Researcher: The target is a DUF1439 domain-containing protein from Gallionella sp., possibly just one domain of it, and the binder is a 69-residue minibinder.

Target sequence: MPHEYLVTHAKLDEKLERSFPIHRELGQGLFSTTIDVPELGFGAAQNRISLTSGFSVHSVLSNDMRGRFVMTFALRYDAIQHAIFLQDTRFESLKIEPENTYAEVLRAALDRVLDAYLTENPLYRFRSDELHFAGTDIEITGIEVATDGIRLKLAPKPQPH

Starting binder sequence: NETEEEKEEKVKKKEALFKRLLKKYKKKKKKGEAGDEEIEIDEEDKEYASGMSDEQMKKLKKFIKSLDD

Predicted complex (target, then binder):
């Protein structure tokens, strides 16, 4: 039985590429936004994941806009769902060009939409056979950001009597 | 057949409308009057609102009110 399991950068990228781009309406439907596939960053020293992405905004109220954001998150493992989630969201930067009257309010709306989407949907969901080792029941005792992936710490489950 | 200048002027008018309505809403909110009441459109506002449907105007008013969240 291994003591660790690594979810690689490539597997995480595959998951993101299946989920993005996403399309959202903001401002009661006045703005339409498309958020591109994010790039993952692994801040092992800070134990945080970063997501960096571009996005576009279209509206009858404005010229087309483009932007980029950088967000960081802590990790959480959900043992019931067998999935890795993001939590403790921080917006490191959010830029929209050209600058216009709507930019500040769009930043606030995007903050809420991105935080909700990224924390409510798992970053990675394990298959039933991924964490099965020779009939041993296992539990996840830790989760951490590695240099180029996410590391889970594994231990055998105590047998109930 | 709109020119680029005509499109930009319409965008500027809509930005001006947004600013005007947001200012009116914030002023009413400061006085404690901004409950469920709709934001009032005066005759000058109508000039800036040309080219917007009633549906779009309703959405704009809702959007402005939602910024209190």
């Amino acid at each position: 039985m291994p003591h660790e399991y690594l979810v690689t950068h490539a597997k995480l990228d595959e998951k993101l590429e299946r989920s993005f781009p996403i399309h959202r309406e903001l401002g009661q439907g006045l703005f339409s936004t498309t958020i591109d596939v994010p790039e993952l960053g692994f801040g092992a020293a800070q134990n945080r994941i970063s997501l960096t992405s571009g996005f576009s905004v279209h509206s009858v109220l404005s010229n087309d806009m483009r932007g980029r954001f950088v967000m960081t998150f802590a990790l959480r493992y959900d043992a019931i769902q067998h999935a890795i989630f993001l939590q403790d969201t921080r917006f490191e930067s959010l830029k929209i060009e050209p600058e216009n009257t709507y930019a500040e309010v769009l930043r606030a709306a995007l903050d809420r939409v991105l935080d909700a989407y990224l924390t409510e949907n798992p970053l990675y969901r394990f298959r039933s056979d991924e964490l099965h080792f020779a009939g041993t029941d296992i539990e996840i005792t830790g989760i951490e950001v590695a240099t180029d992936g996410i590391r889970l710490k594994l231990a055998p489950k105590p047998q109930p009597h | 057949n709109e020119t680029e200048e005509e499109k930009e002027e319409k965008v500027k008018k809509k930005e001006a409308l947004f600013k005007r309505l947001l200012k009116k809403y914030k002023k009413k909110k400061k006085k404690g009057e901004a409950g469920d009441e709709e934001i009032e459109i005066d005759e000058e506002d109508k000039e800036y609102a040309s080219g917007m449907s009633d549906e779009q105007m309703k959405k704009l008013k809702k959007f402005i009110k939602s910024l209190d969240d």

What is the site like?

Modeller: It has three parts. The binder's first helix lies against a target loop, V60 to N63, and against target T101, Y102 and V105, where another loop leads into a helix. Its third helix covers target G27, Q28, L30 and F31 and also reaches V105. All structures and binding effects here are computed, with none measured. Each trial changes the binder and is compared with the parent sequence, the best design so far.

Researcher: Where does F18->L with K62->R stand relative to the parent sequence?

Modeller: Behind it in predicted binding. F18, in the first helix, rests on target T101, Y102 and V105, and the smaller leucine misses V105. R62, in the third helix, forms a hydrogen bond to target Q28. Small gains appear nearby, but binder F63 loses target L30. The missing ring is a plausible cause, though this pair cannot establish that.

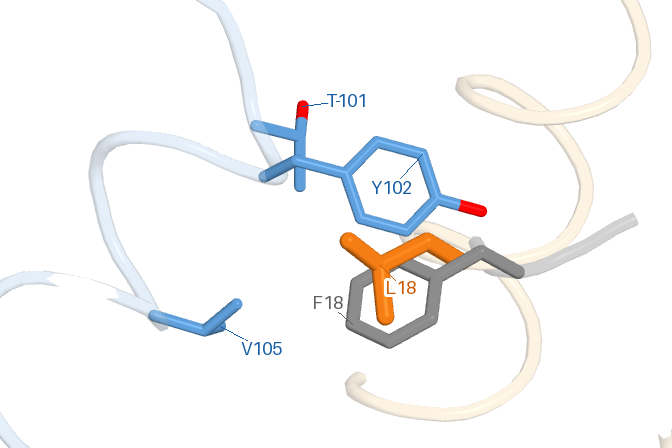
Close-up of F18->L near target T101, Y102 and V105, with the old side chain gray, the new one orange and target residues blue. Only one of the repeated predictions is pictured each time, with dashes for its possible hydrogen bonds; the discussion ignores those that don't recur across predictions.

Researcher: Suppose F18->V goes in alone. What happens to binding?

Modeller: Predicted binding decreases. Valine keeps only target Y102 of the ring's three partners. Both smaller side chains fall short, which suggests this position needs a broad surface to span the patch.

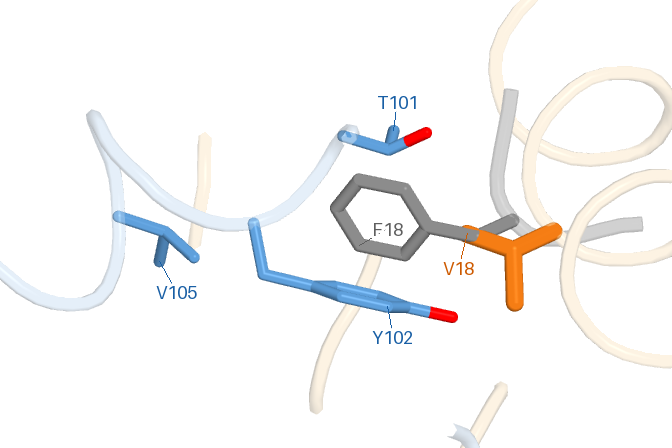
F18->V beside target T101, Y102 and V105.

Researcher: What would you expect E8->H to do to binding strength?

Modeller: Probably nothing. E8, early in the first helix, hydrogen bonds to target N63, while histidine finds no lasting partner, and binder F18 also slips off target T101. The bond seems dispensable, perhaps because water satisfies these polar groups equally well.

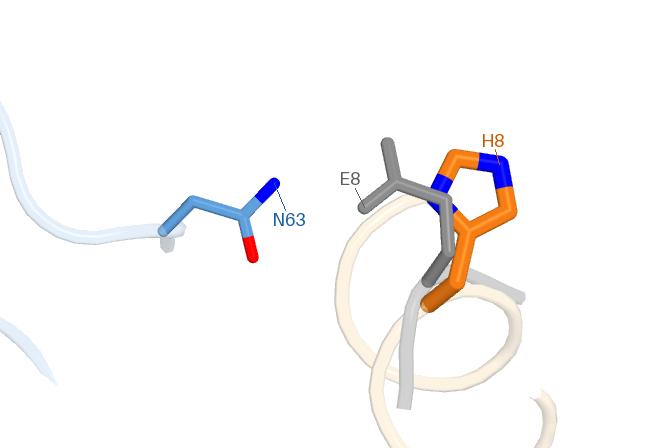
E8->H beside target N63.

Researcher: How does K62->R compare by itself?

Modeller: It is predicted to be level with the parent sequence. Arginine lies against target Q28 as lysine does, this time without a hydrogen bond. That points to leucine 18 as the likelier problem in the first trial.

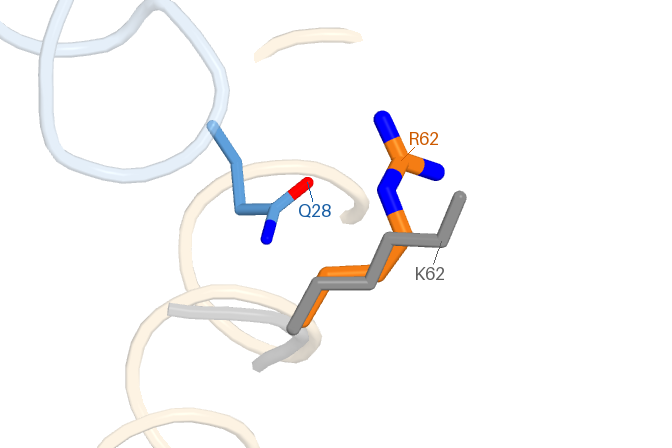
K62->R beside target Q28.

Researcher: What happens with E8->Y and F63->H together?

Modeller: Predicted binding drops sharply, and the binder has no reliable placement. In the parent sequence, E8 bonds to target N63, and F63 in the third helix covers target G27, L30, F31 and V105. Polar histidine may suit that greasy patch poorly, but tyrosine 8 could contribute too.

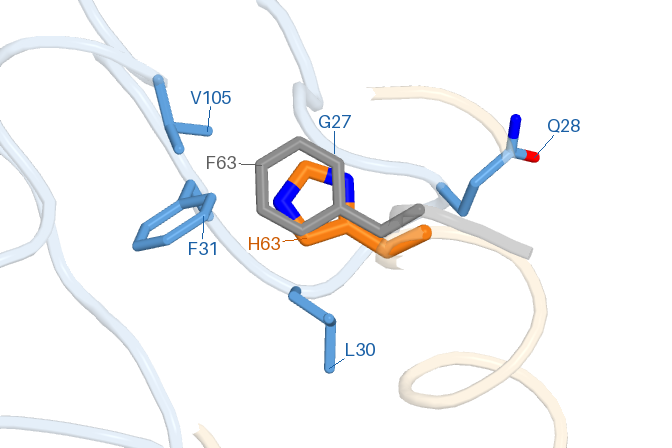
F63->H with target G27, Q28, L30, F31 and V105.

Researcher: Would you expect any effect from E55->D?

Modeller: Probably none. This third-helix position makes no persistent contact with the target as either residue, and the charge is unchanged.

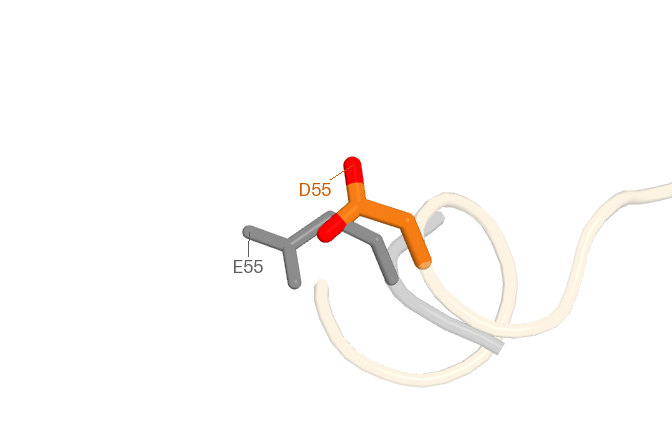
E55->D, with no target residue near enough to draw.

Researcher: Where does V11->E with E15->F stand?

Modeller: Far behind the parent sequence in the prediction. In the first helix, V11 normally touches target S62 and E15 lies on target Y102. The variant's position is too uncertain to read new contacts. Either a charge beside the loop or a bulky ring at 15 might disturb the fit.

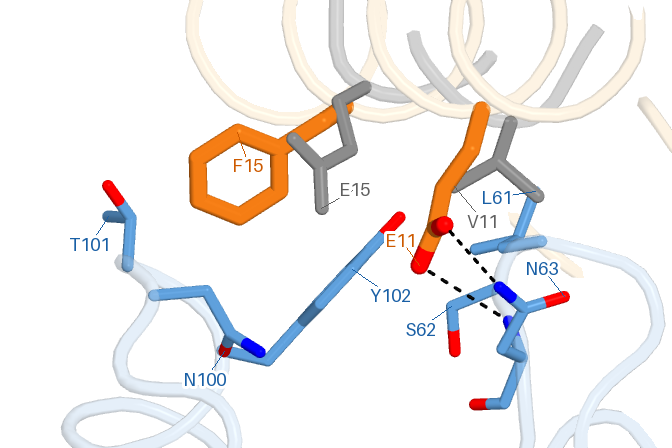
V11->E and E15->F near target L61, S62, N63, T101 and Y102.

Researcher: Suppose E15->Y and F18->Y go in together. What happens?

Modeller: Predicted binding falls steeply, again without a dependable binding arrangement. Both original residues lean on target Y102, so two tyrosines might crowd it. This trial shares a ring at 15 with the previous one, which is suggestive, but neither isolates it.

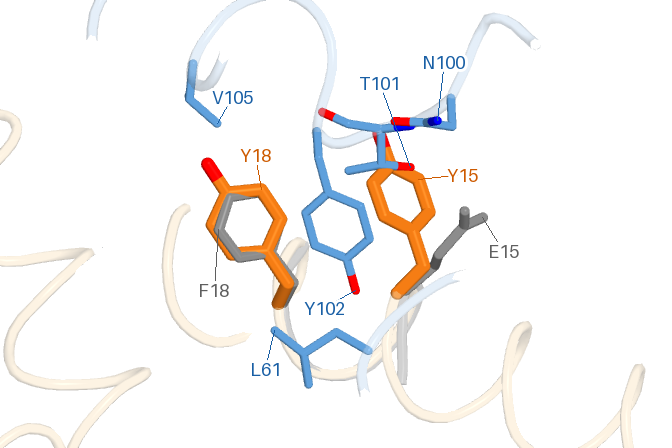
E15->Y and F18->Y, laid onto the earlier design's pose, near target T101, Y102 and V105.

Researcher: What do you expect from F18->Y with F63->M?

Modeller: Probably stronger binding, so this becomes the parent sequence. Y18 keeps target T101, Y102 and V105, and M63 keeps target G27, L30, F31 and V105. Binder K26 gains a salt bridge to target E104, which binder L67 now touches as well. Flexible, nonpolar methionine may let the helices settle better, though the credit cannot be divided. Since Y18 is acceptable here, Y15 looks more suspect in the previous trial.

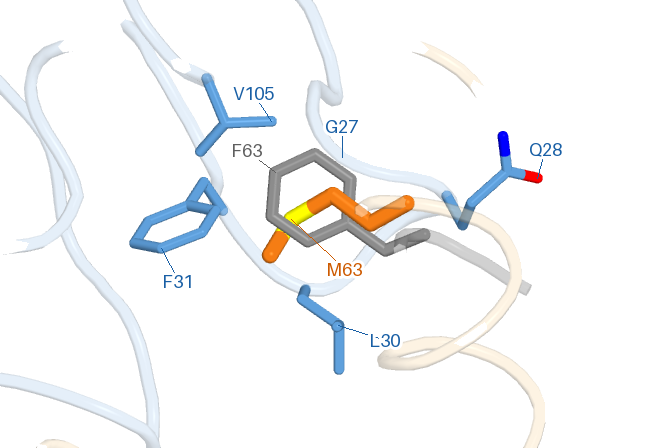
F63->M with target G27, Q28, L30, F31 and V105.

Researcher: Where does K19->Q stand against this parent sequence?

Modeller: Ahead of it in predicted binding, and the change is carried forward. Lysine in the first helix only rests against target T101. Glutamine keeps that contact and adds a hydrogen bond, plausibly because an amide pairs well with threonine, as either donor or acceptor.

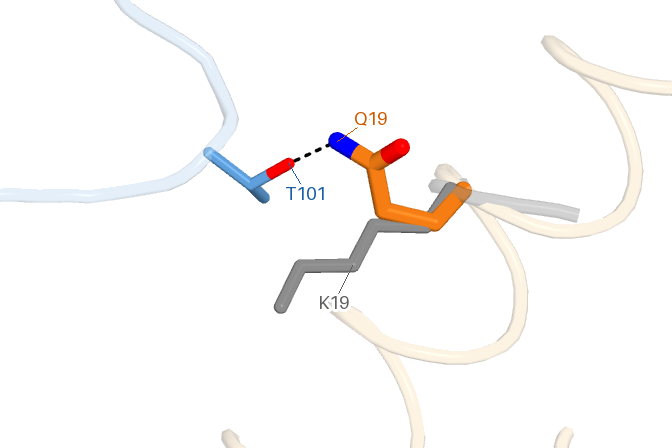
K19->Q beside target T101.

Researcher: What happens if V11->F is introduced?

Modeller: Predicted binding stays put, so the parent sequence keeps valine. The ring extends the contact from target S62 to L61 and N63 as well, but touching more of the loop brings no clear gain.

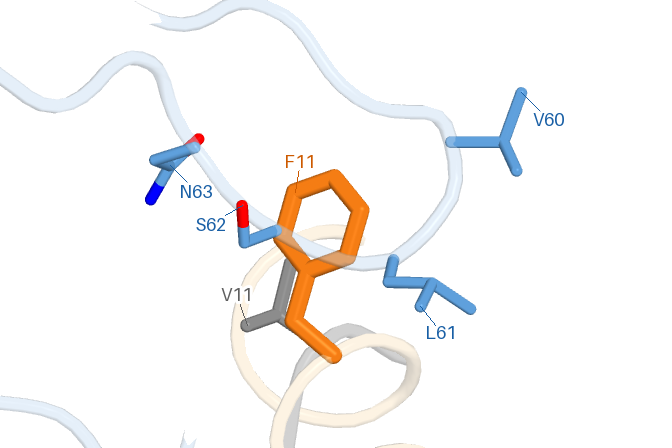
V11->F against target V60, L61, S62 and N63.

Researcher: What would E15->D do to binding strength?

Modeller: Probably weaken it greatly. E15 now lies against target T101 and Y102. Aspartate, one carbon shorter, keeps T101 but trades packing on Y102 for a hydrogen bond. Binder E8 also loses target N63, though that mattered little earlier. With the charge unchanged, I infer that glutamate's length matters, and aspartate is also a poorer helix former.

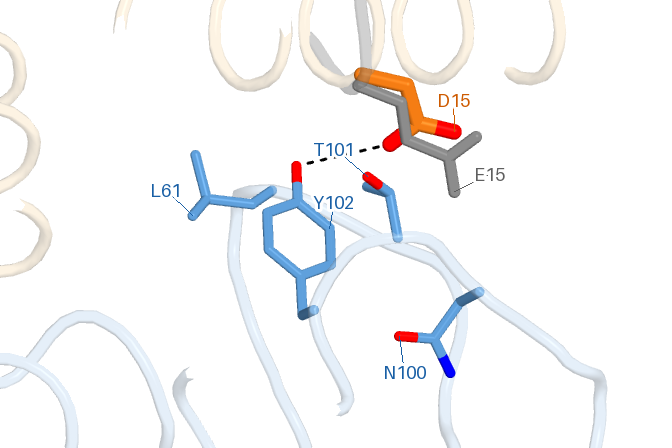
E15->D near target L61, N100, T101 and Y102.

Researcher: How does V11->Y with K59->R compare?

Modeller: Level with the parent sequence, as modelled. Y11 spreads over target L61, S62 and N63. R59, in the third helix, keeps lysine's contacts with target Q28 and L30 and adds a hydrogen bond to the Q28 backbone. Binder E8 loses its bond to target N63. The extra contacts yield no net benefit, and neither change is kept.

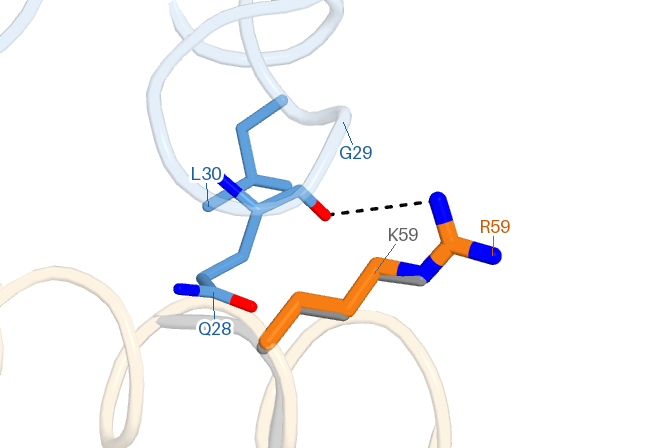
K59->R beside target Q28, G29 and L30.

Researcher: Suppose K14->R goes in. What happens to binding?

Modeller: It is predicted to hold steady. From the first helix, both residues hydrogen bond to the backbone of target V60 and lie along L61. Either long, positive side chain seems able to do the job, and lysine stays.

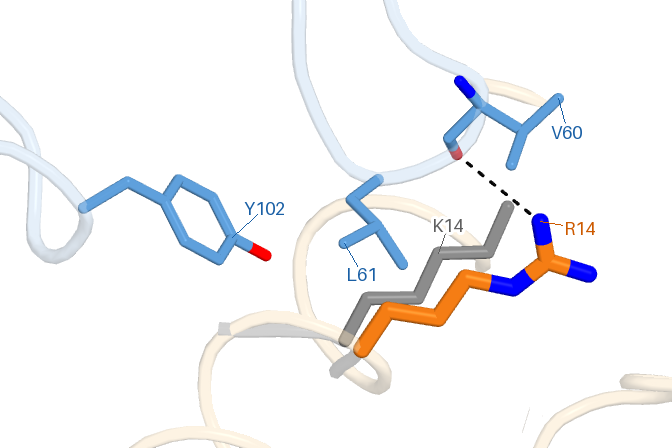
K14->R near target V60, L61 and Y102.

Researcher: What do you expect of Q19->N?

Modeller: Probably no difference. Asparagine retains both the packing and the hydrogen bond with target T101, suggesting that the amide matters more than its reach. Glutamine remains in the parent sequence.

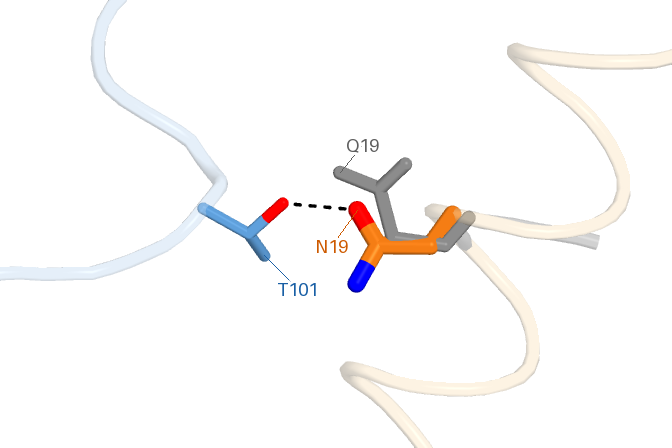
Q19->N beside target T101.

Researcher: Where do V11->F and K14->R stand when combined?

Modeller: Ahead in predicted binding, making this the parent sequence. F11 covers target L61, S62 and N63, and R14 keeps the V60 backbone bond and the L61 contact, while binder K59 lets go of target Q28. Each change was neutral alone, with the same contacts. They sit about a helical turn apart and share target L61, so they may steady each other, or two small gains may add up.

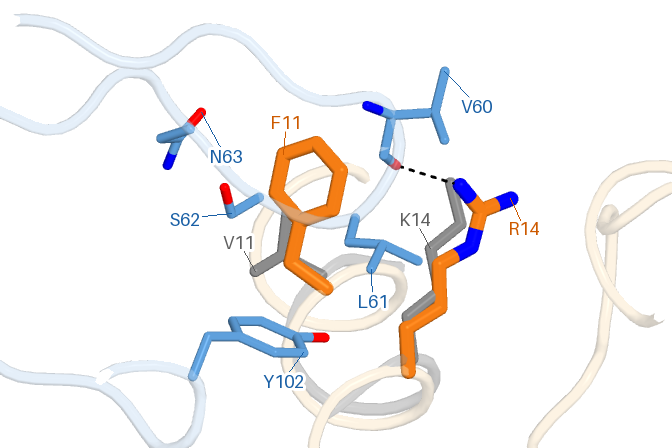
V11->F and K14->R with target V60, L61, S62, N63 and Y102.

Researcher: What happens with K7->F?

Modeller: Predicted binding decreases sharply. This first-helix position only grazes target N63 as either lysine or phenylalanine, so the contacts do not explain the loss.

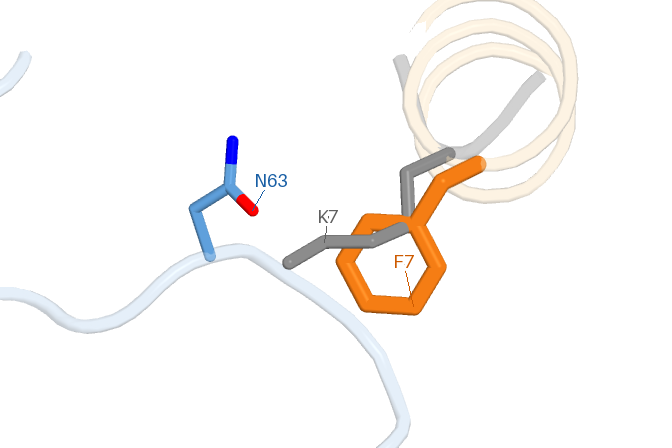
K7->F near target N63.

Researcher: What would you expect from M63->S with L67->V?

Modeller: Probably much weaker binding. Serine retains only target G27, giving up L30, F31 and V105. At the end of the third helix, V67 keeps leucine's contact with target V105 and also touches E104. Uncovering the nonpolar patch is the likely cause, although valine's share is not isolated.

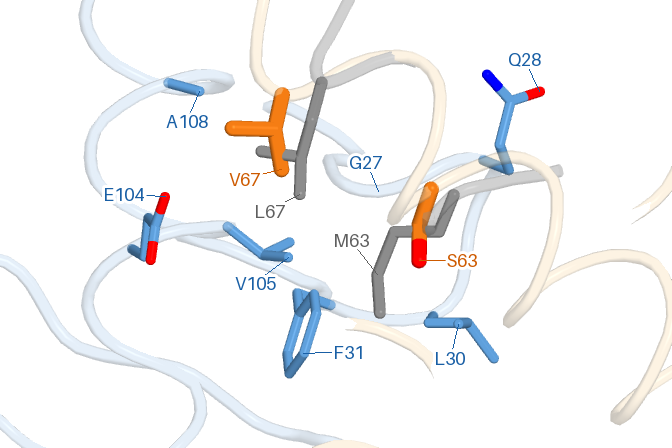
M63->S and L67->V near target G27, L30, F31, E104 and V105.

Researcher: Which design is best overall?

Modeller: The one carrying V11->F, K14->R, F18->Y, K19->Q and F63->M. It is predicted to bind far better than the start, with a confidently modelled interface.

Final binder sequence: NETEEEKEEKFKKREALYQRLLKKYKKKKKKGEAGDEEIEIDEEDKEYASGMSDEQMKKLKKMIKSLDD

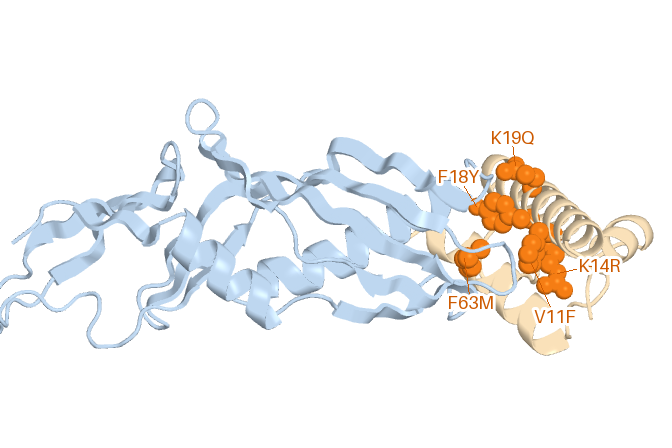
The whole final complex, with the target pale blue, the binder pale orange and side chains that differ from the start as orange spheres.

Researcher: So what does this target want from a binder?

Modeller: The predictions favor a large nonpolar side chain at binder 63, here methionine, covering target G27, L30, F31 and V105, flanked by binder L60 on target L30 and binder L67 on target V105. Against target T101 and Y102, they favor an aromatic ring at binder 18, glutamate at 15, and an amide at 19 that bonds to T101. Along the target's V60 to N63 loop, they favor binder F11 and R14 together. Binder K26 pairs with target E104 and the backbone of binder S66 bonds to target R112, though neither contact is tested separately.

The predictions argue against smaller side chains at 18, aspartate at 15 and phenylalanine at 7. Rings at 15 and polar residues at 63 also look risky, on evidence from paired changes only. Conservative swaps at 55 and 62 make little difference, and an added hydrogen bond does not by itself mean stronger predicted binding.